Biochemist: Our target is a DUF721 domain-containing protein from a Candidatus Saccharibacteria bacterium: MNELSDLLKQRTPQEPPQVAALKAYVKEKYNQAIQVQTNRTHYTIVVPGAALAGRLRTESAQITEHCSLDKKLVIRIGY

The starting design is a 69-residue minibinder: SNSEARRAEILELISFLILAEKELKRKFKEFIRKLKEGDFEDAEDTMDEIGSIEEFNRHATKEIKELLQ

Predicted structure:
């Protein structure tokens, strides 16, 4: 039983829907888990390798529409 | 074959570099426009986008060089 953990989940903001949609998009299309960072002006996704990053860059408008992004999408490479 | 796969990956990365160069040109023009309008905060955000494109170009170039070896 982890009652404290449950209480903290209730007080902690849930993941924004746009972040969840980004993770789902890349997982569904490319079978790749990603990290998503946000700031005032951007969503940043971190992906392994230039090939996937390049493909996602070419799809940026599709991703923005599909995930209902309200900020610009930036793609970074990381492992 | 391994050689065919390497060639295909290199050509794909080159196509991404060509597209990135076009986007970079657009972003420099956007940056200049924002400076002329006095929108320094927005210009800084555009420079951050430019930086991410340059980072991509560096990684893509490195991966191409590795595939050629």
């Amino acid at each position: 039983m982890n009652e404290l953990s449950d209480l903290l989940k209730q007080r902690t903001p849930q993941e924004p829907p746009q972040v969840a949609a980004l993770k789902a998009y890349v997982k569904e299309k490319y079978n790749q888990a990603i990290q998503v960072q946000t700031n005032r002006t951007h969503y940043t996704i971190v992906v392994p390798g230039a090939a996937l990053a390049g493909r996602l860059r070419t799809e940026s408008a599709q991703i923005t529409e599909h995930c209902s992004l309200d900020k610009k999408l930036v793609i970074r490479i990381g492992y | 074959s391994n050689s065919e796969a390497r060639r295909a990956e290199i050509l794909e990365l080159i196509s991404f570099l060509i597209l990135a160069e076009k986007e970079l040109k657009r972003k420099f023009k956007e940056f200049i426009r924002k400076l002329k309008e006095g929108d320094f905060e927005d210009a800084e955000d555009t420079m951050d986008e430019i930086g991410s494109i340059e980072e991509f170009n560096r990684h893509a170039t490195k991966e191409i060089k590795e595939l050629l070896q």

How does it sit?

Structural biologist: Every structure and binding effect here is computed, and none is an experimental measurement. Two binder helices meet the target. Leu13 and Phe16 from the first and Phe56 from the second cover a target helix running from Ala50 to Thr58, while binder His59 rests on Ile77 in a target strand. Around them, binder Glu12 forms a salt bridge with target Arg55, Glu30 and Glu49 with target Lys72, Glu41 and Asp45 with target Arg40, and Glu55 with target Arg76. Each binder mutant is compared with the reference, the best design so far.

Biochemist: Will the target be bound less tightly after mutating Phe16 to Leu and Lys27 to Asn?

Structural biologist: Yes, far less tightly, the prediction says. Phe16 lies across target Ala51, Gly54, Arg55 and Thr58, whereas leucine reaches only Ala51 and Gly54. Asn27 removes a positive charge near target Lys72, which ought to be harmless, so I suspect the lost ring, though the mutations come together.

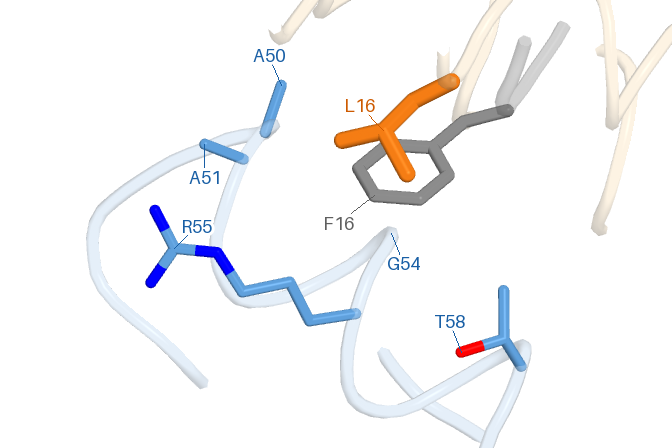
Phe16 to Leu beside target Ala51, Gly54, Arg55 and Thr58, with the old side chain gray, the new one orange and the target's residues blue. Dashes in these pictures mark polar contacts in a single prediction; the text goes by what most predictions agree on, which may be fewer bonds.

Biochemist: Is the binder improved by Glu23 to Lys with Glu49 to Lys?

Structural biologist: It appears not; predicted binding worsens sharply. Glu49's salt bridge with target Lys72 gives way to two neighbouring positive charges, and position 23 loses its faint contact with target Arg57. Swapping acids for bases probably suits this positive surface poorly.

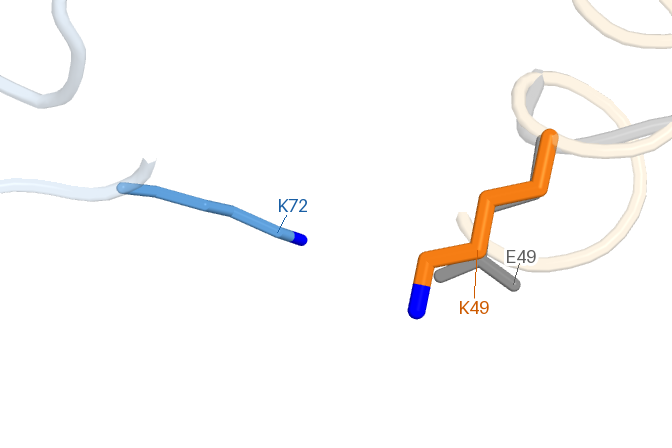
Glu49 to Lys near target Lys72, with the old binder laid onto the new pose.

Biochemist: With Glu55 to Gln and Ala60 to Lys, is the binder stronger or weaker than the reference?

Structural biologist: Weaker in the model, and it docks differently. Position 55 gives up its salt bridge with target Arg76 and only grazes target Asp70. Ala60 sat just beside target Ala50, but Lys60 hydrogen-bonds to target Ser68 and the His66 backbone. The long lysine may not fit the original arrangement.

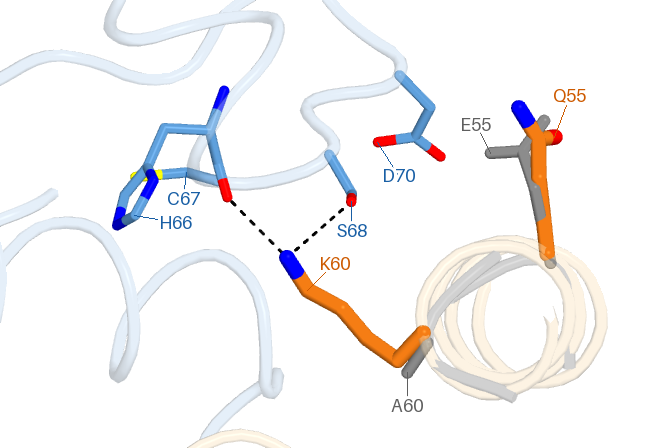
Ala60 to Lys and Glu55 to Gln with target His66, Ser68 and Asp70, the old binder overlaid on the new pose.

Biochemist: Do Glu12 to Tyr and Glu30 to Ser loosen the hold on the target?

Structural biologist: Yes, it is predicted to be looser. The first helix loses its salt bridges with target Arg55 and Lys72. Tyr12 merely brushes target Ala51 and Arg55, and Ser30 finds no lasting partner. Either mutation could be responsible.

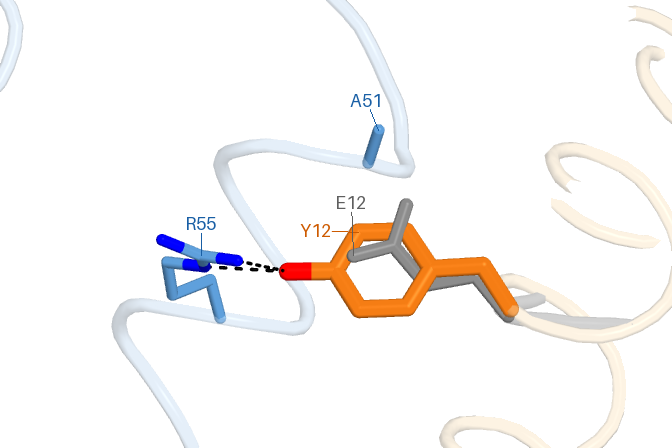
Glu12 to Tyr beside target Ala51 and Arg55.

Biochemist: Do Ala20 to Asn and Ser52 to Asn improve it?

Structural biologist: It appears not; computed binding hardly changes. Asn20, like alanine, only skims target Arg57. Asn52 gains hydrogen bonds to target Arg57 and the Ile75 backbone, which serine lacked. Such bonds may do little more than replace those to water.

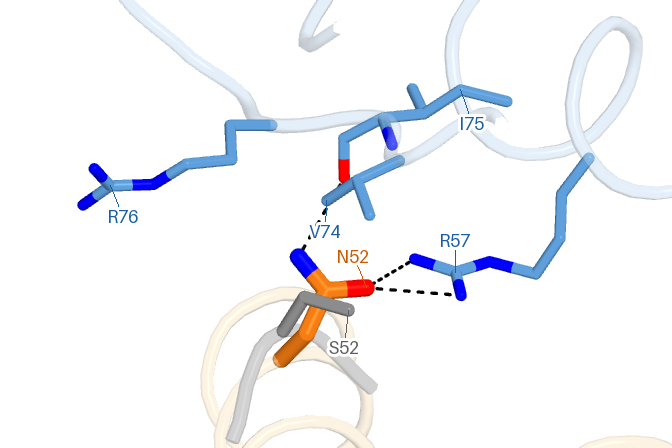
Ser52 to Asn among target Arg57, Val74, Ile75 and Arg76.

Biochemist: Which describes Glu12 to His with Ala20 to Phe, stronger or weaker?

Structural biologist: A weaker binder, by prediction. His12 loses the bridge to target Arg55. Phe20 gains packing against target Gly54, Arg57 and Thr58, but binder Phe56 loses its contact with Arg57, so the new ring may be competing with an existing one.

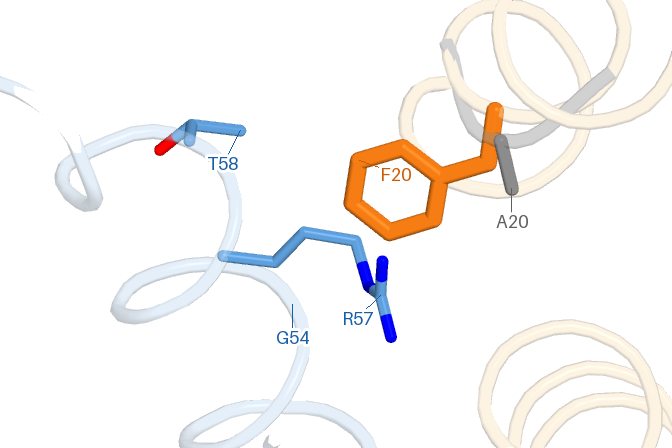
Ala20 to Phe against target Gly54, Arg57 and Thr58.

Biochemist: Is the target held less tightly after Asp45 to Tyr?

Structural biologist: Yes, less tightly in the model. Asp45, on the second helix, pairs with target Arg40 and touches Thr41 in the same loop. Tyrosine abandons both and leans on target Lys72, where binder Glu49 loses its packing. A small acid seems better matched to that loop.

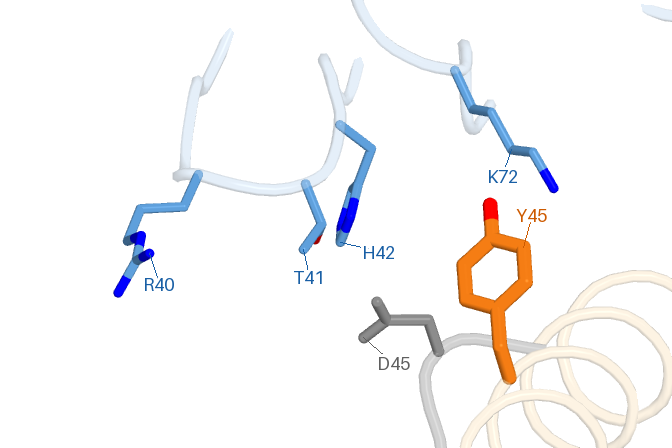
Asp45 to Tyr with target Arg40, Thr41, His42 and Lys72.

Biochemist: Does Met47 to Leu help?

Structural biologist: Apparently not; predicted binding stays about level. Neither side chain makes lasting contact with the target from this second-helix position, and the two are similarly hydrophobic.

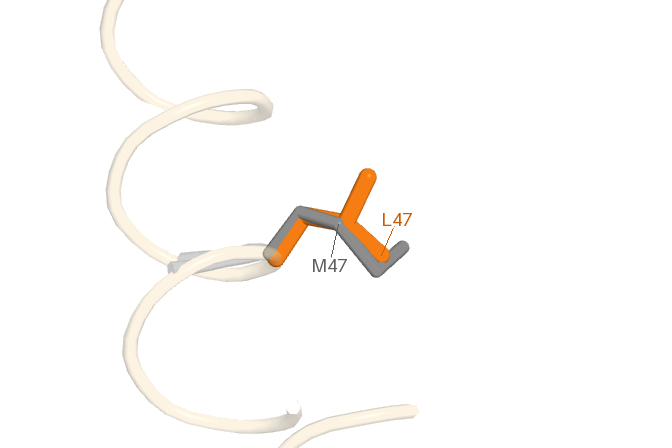
Met47 to Leu, with no target residue close enough to draw.

Biochemist: Is the Phe16 to Ile mutant stronger or weaker?

Structural biologist: Far weaker, as computed, and it has no reliable docking arrangement, so I can't describe new contacts. This mutation isolates position 16. Since leucine also came with a large loss, I infer that the shallow surface around target Gly54 needs a broad, flat ring, and that hydrophobicity alone is insufficient.

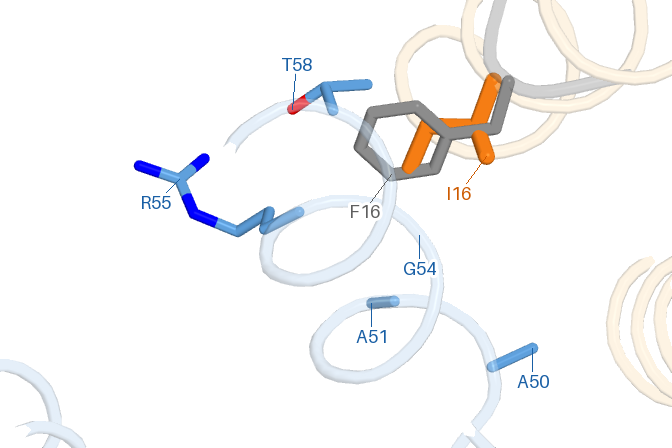
Phe16 to Ile with target Ala50, Ala51, Gly54, Arg55 and Thr58.

Biochemist: Will binding be less tight after Asp48 to Ile?

Structural biologist: No, it is predicted to be tighter, and this mutant becomes the reference. Neither residue at 48 touches the target consistently, but others on the second helix adjust. Asp45 gains a hydrogen bond to target Thr41 and packing on His42, and Glu55 bonds to the target's Ile77 backbone, although Glu49 stops packing against target Lys72. Removing a charge from this crowded acidic stretch may let the helix settle better.

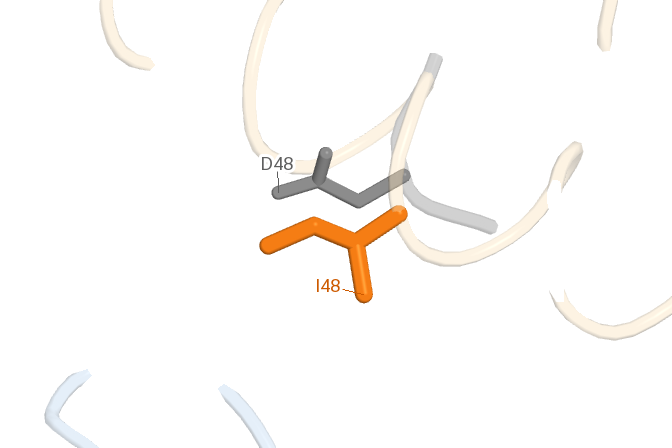
Asp48 to Ile, with no target residue near enough to show.

Biochemist: With Ile48 carried forward, is Glu23 to Asp an improvement?

Structural biologist: It seems not; modelled binding is much the same. In this reference Glu23 forms a salt bridge with target Arg57, and the shorter aspartate keeps it.

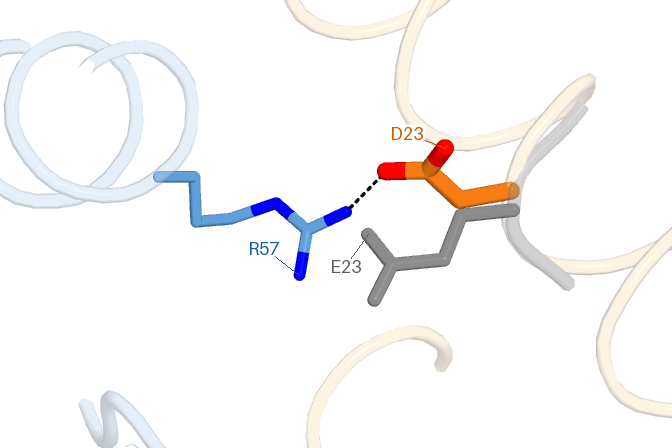
Glu23 to Asp beside target Arg57.

Biochemist: And Leu19 to Lys together with Glu23 to Asp, stronger or weaker?

Structural biologist: Neither; it is predicted to bind equivalently. Asp23 again pairs with target Arg57. Leu19 only grazed target Thr58, and lysine makes no stable contact. Binder Phe16 also slips off Thr58, so that contact seems dispensable.

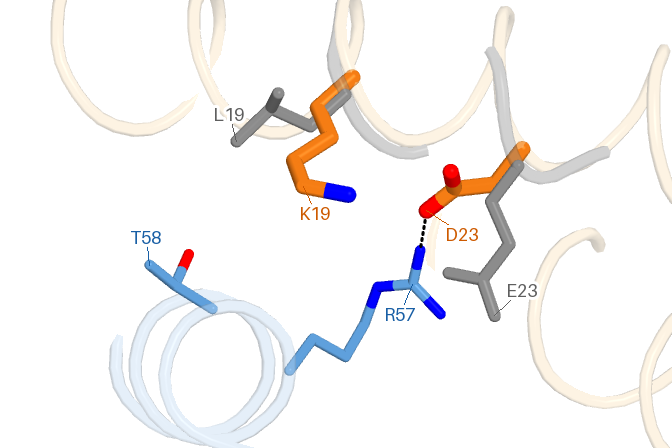
Glu23 to Asp and Leu19 to Lys near target Arg57 and Thr58.

Biochemist: Do Phe16 to Asp and Glu55 to Phe weaken the grip?

Structural biologist: Yes, greatly, according to the prediction, and the binder sits differently. The two positions roughly trade partners: Asp16 takes over target Arg76 and Ile77, while Phe55 lies on target Arg57 and Thr58. The ring and the acid each find suitable chemistry, but apparently in a much poorer overall fit.

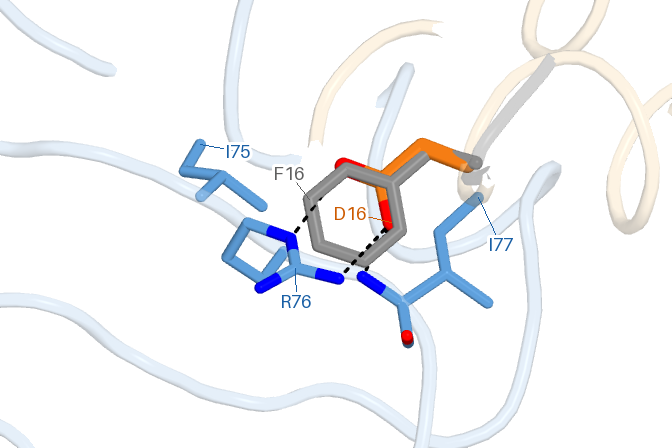
Phe16 to Asp with target Ile75, Arg76 and Ile77, the old binder superimposed on the new pose.

Biochemist: Is the binder better for Glu12 to Gln?

Structural biologist: It appears not; computed binding is essentially unchanged. Glu12 both lies against target Arg55 and forms a salt bridge with it, while glutamine only brushes it. That bridge therefore looks optional, and its loss alone may not explain the Tyr12 and His12 mutants.

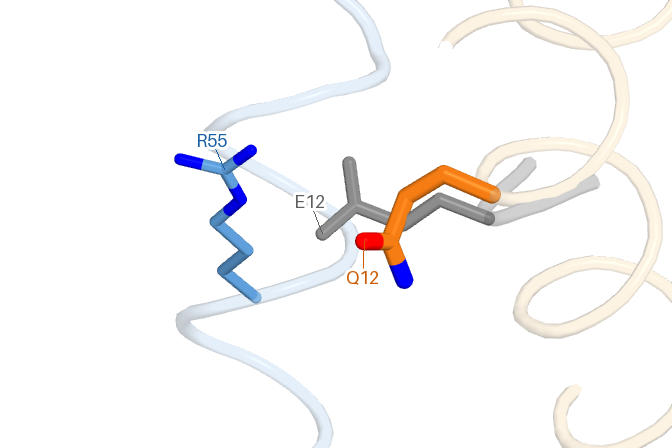
Glu12 to Gln next to target Arg55.

Biochemist: Do Glu12 to Ser and Ala60 to Val give a stronger or a weaker binder?

Structural biologist: A much weaker one, in the model. Ser12 loses target Arg55, and Val60, like alanine, just reaches target Ala50. Elsewhere, binder Phe56 comes off Ala50, and Glu55 loses packing on target Arg76 and its bond to the Ile77 backbone. The branched valine may nudge the second helix away, though serine could contribute.

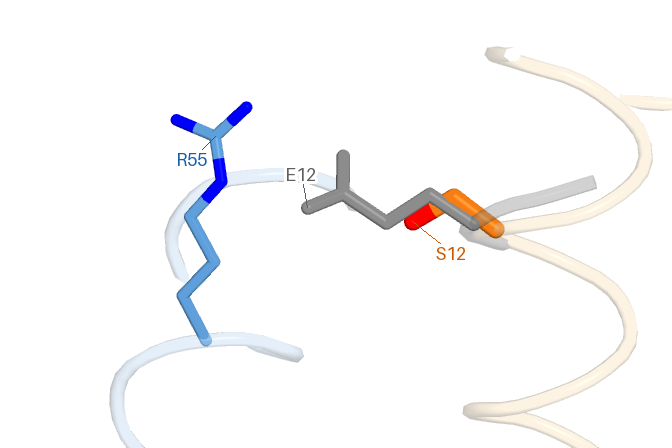
Glu12 to Ser near target Arg55.

Biochemist: Is the target bound less tightly with Glu49 to Trp and Ala60 to Lys?

Structural biologist: Yes, predicted binding falls steeply, and the docking changes. Glu49 held target His42 and Lys72; tryptophan instead lies against target Pro16, Thr38, Tyr43 and Lys71. Lys60 again bonds to target Ser68 and the His66 backbone. Both Lys60 mutants relocate, which casts suspicion on the lysine without isolating it.

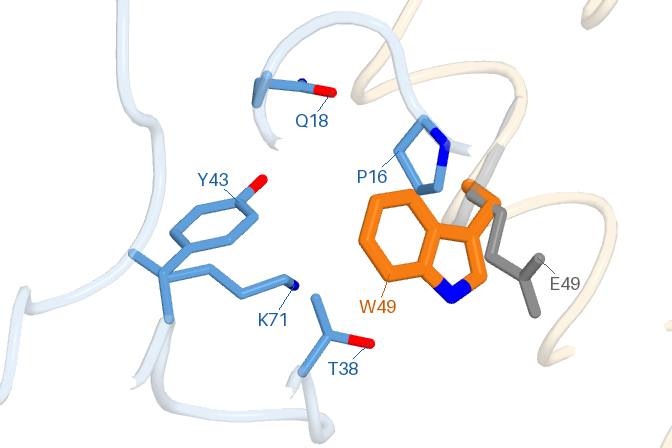
Glu49 to Trp among target Pro16, Thr38, Tyr43 and Lys71, with the old binder laid onto the new pose.

Biochemist: Do Leu19 to Ile and Glu63 to Asp make it better?

Structural biologist: Seemingly not; the binding prediction barely moves. Ile19 skims target Thr58 as leucine did. Asp63 loses glutamate's packing on target Gly49 and Ala50 and its hydrogen bond to the Ala50 backbone, so these edge contacts probably add little.

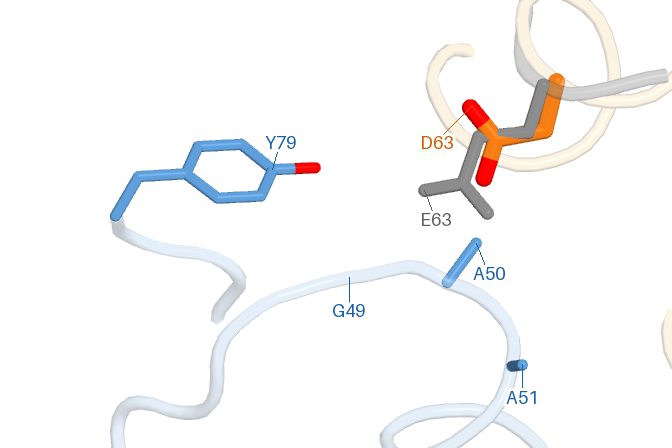
Glu63 to Asp with target Gly49, Ala50, Ala51 and Tyr79.

Biochemist: Stronger or weaker with Glu12 to Lys and Ala60 to Pro?

Structural biologist: Far weaker, by prediction. Lys12 puts a positive charge beside target Arg55, where there was a salt bridge. Pro60 presses on target Ala50, but proline tends to distort helices, and binder Glu55 again loses its bond to the target's Ile77 backbone. Both mutations are plausible liabilities.

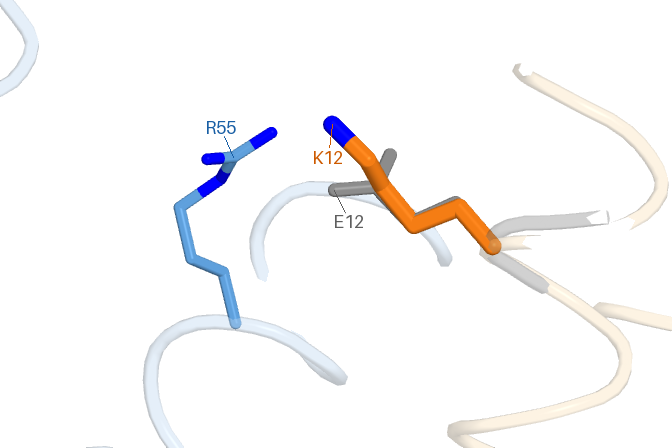
Glu12 to Lys beside target Arg55.

Biochemist: Will the target be bound less tightly after Ile32 to Arg and Met47 to Arg?

Structural biologist: No, more tightly in the model, so this becomes the reference. Neither position, one on each helix, contacts the target consistently before or after. The contacts don't explain the gain, and I can't assign it to either arginine.

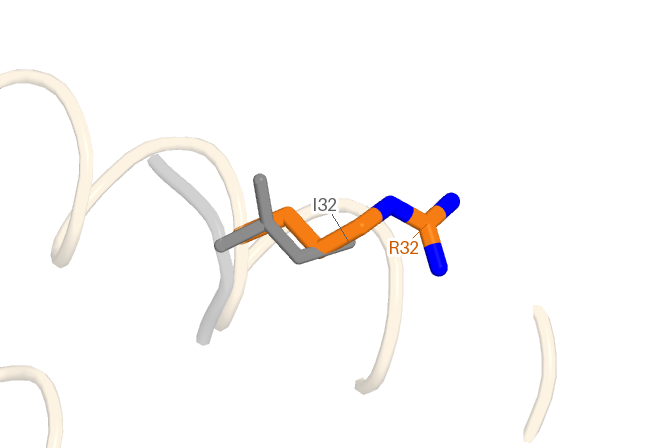
Ile32 to Arg, with no target residue close enough to draw.

Biochemist: Which design is best overall?

Structural biologist: That one, carrying Ile32 to Arg, Met47 to Arg and Asp48 to Ile: SNSEARRAEILELISFLILAEKELKRKFKEFRRKLKEGDFEDAEDTRIEIGSIEEFNRHATKEIKELLQ

It is predicted to bind far better than the starting design, with a confidently modelled interface in which binder Ile48 now rests against target His42.

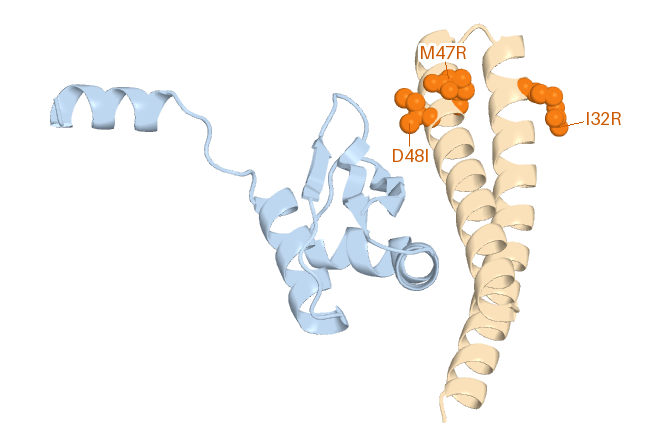
The final complex, with the target pale blue, the binder pale orange and the side chains that differ from the start as orange spheres.

Biochemist: So what does this target want from a binder?

Structural biologist: The predictions favor hydrophobic cover over the target's Ala50 to Thr58 helix, above all a phenylalanine at binder position 16. Binder Leu13, Phe56 and His59 complete the packing, though no mutant tests them.

Around that core they favor keeping binder Asp45 by the target's Arg40 to His42 stretch, Glu49 by target Lys72 and Glu55 by target Arg76, although only Asp45 is tested alone. Position 12 accepts glutamate or glutamine, and 23 and 63 accept either acid. Position 60 seems best left as alanine, since every mutant replacing it fares worse, always with a second mutation present. Isoleucine at 48 and the arginine pair at 32 and 47 are favored despite little or no direct contact.

The predictions argue against replacing the ring at 16, putting bulky aromatics in place of the acids at 45 or 49, and setting lysines opposite the target's Arg55 or Lys72.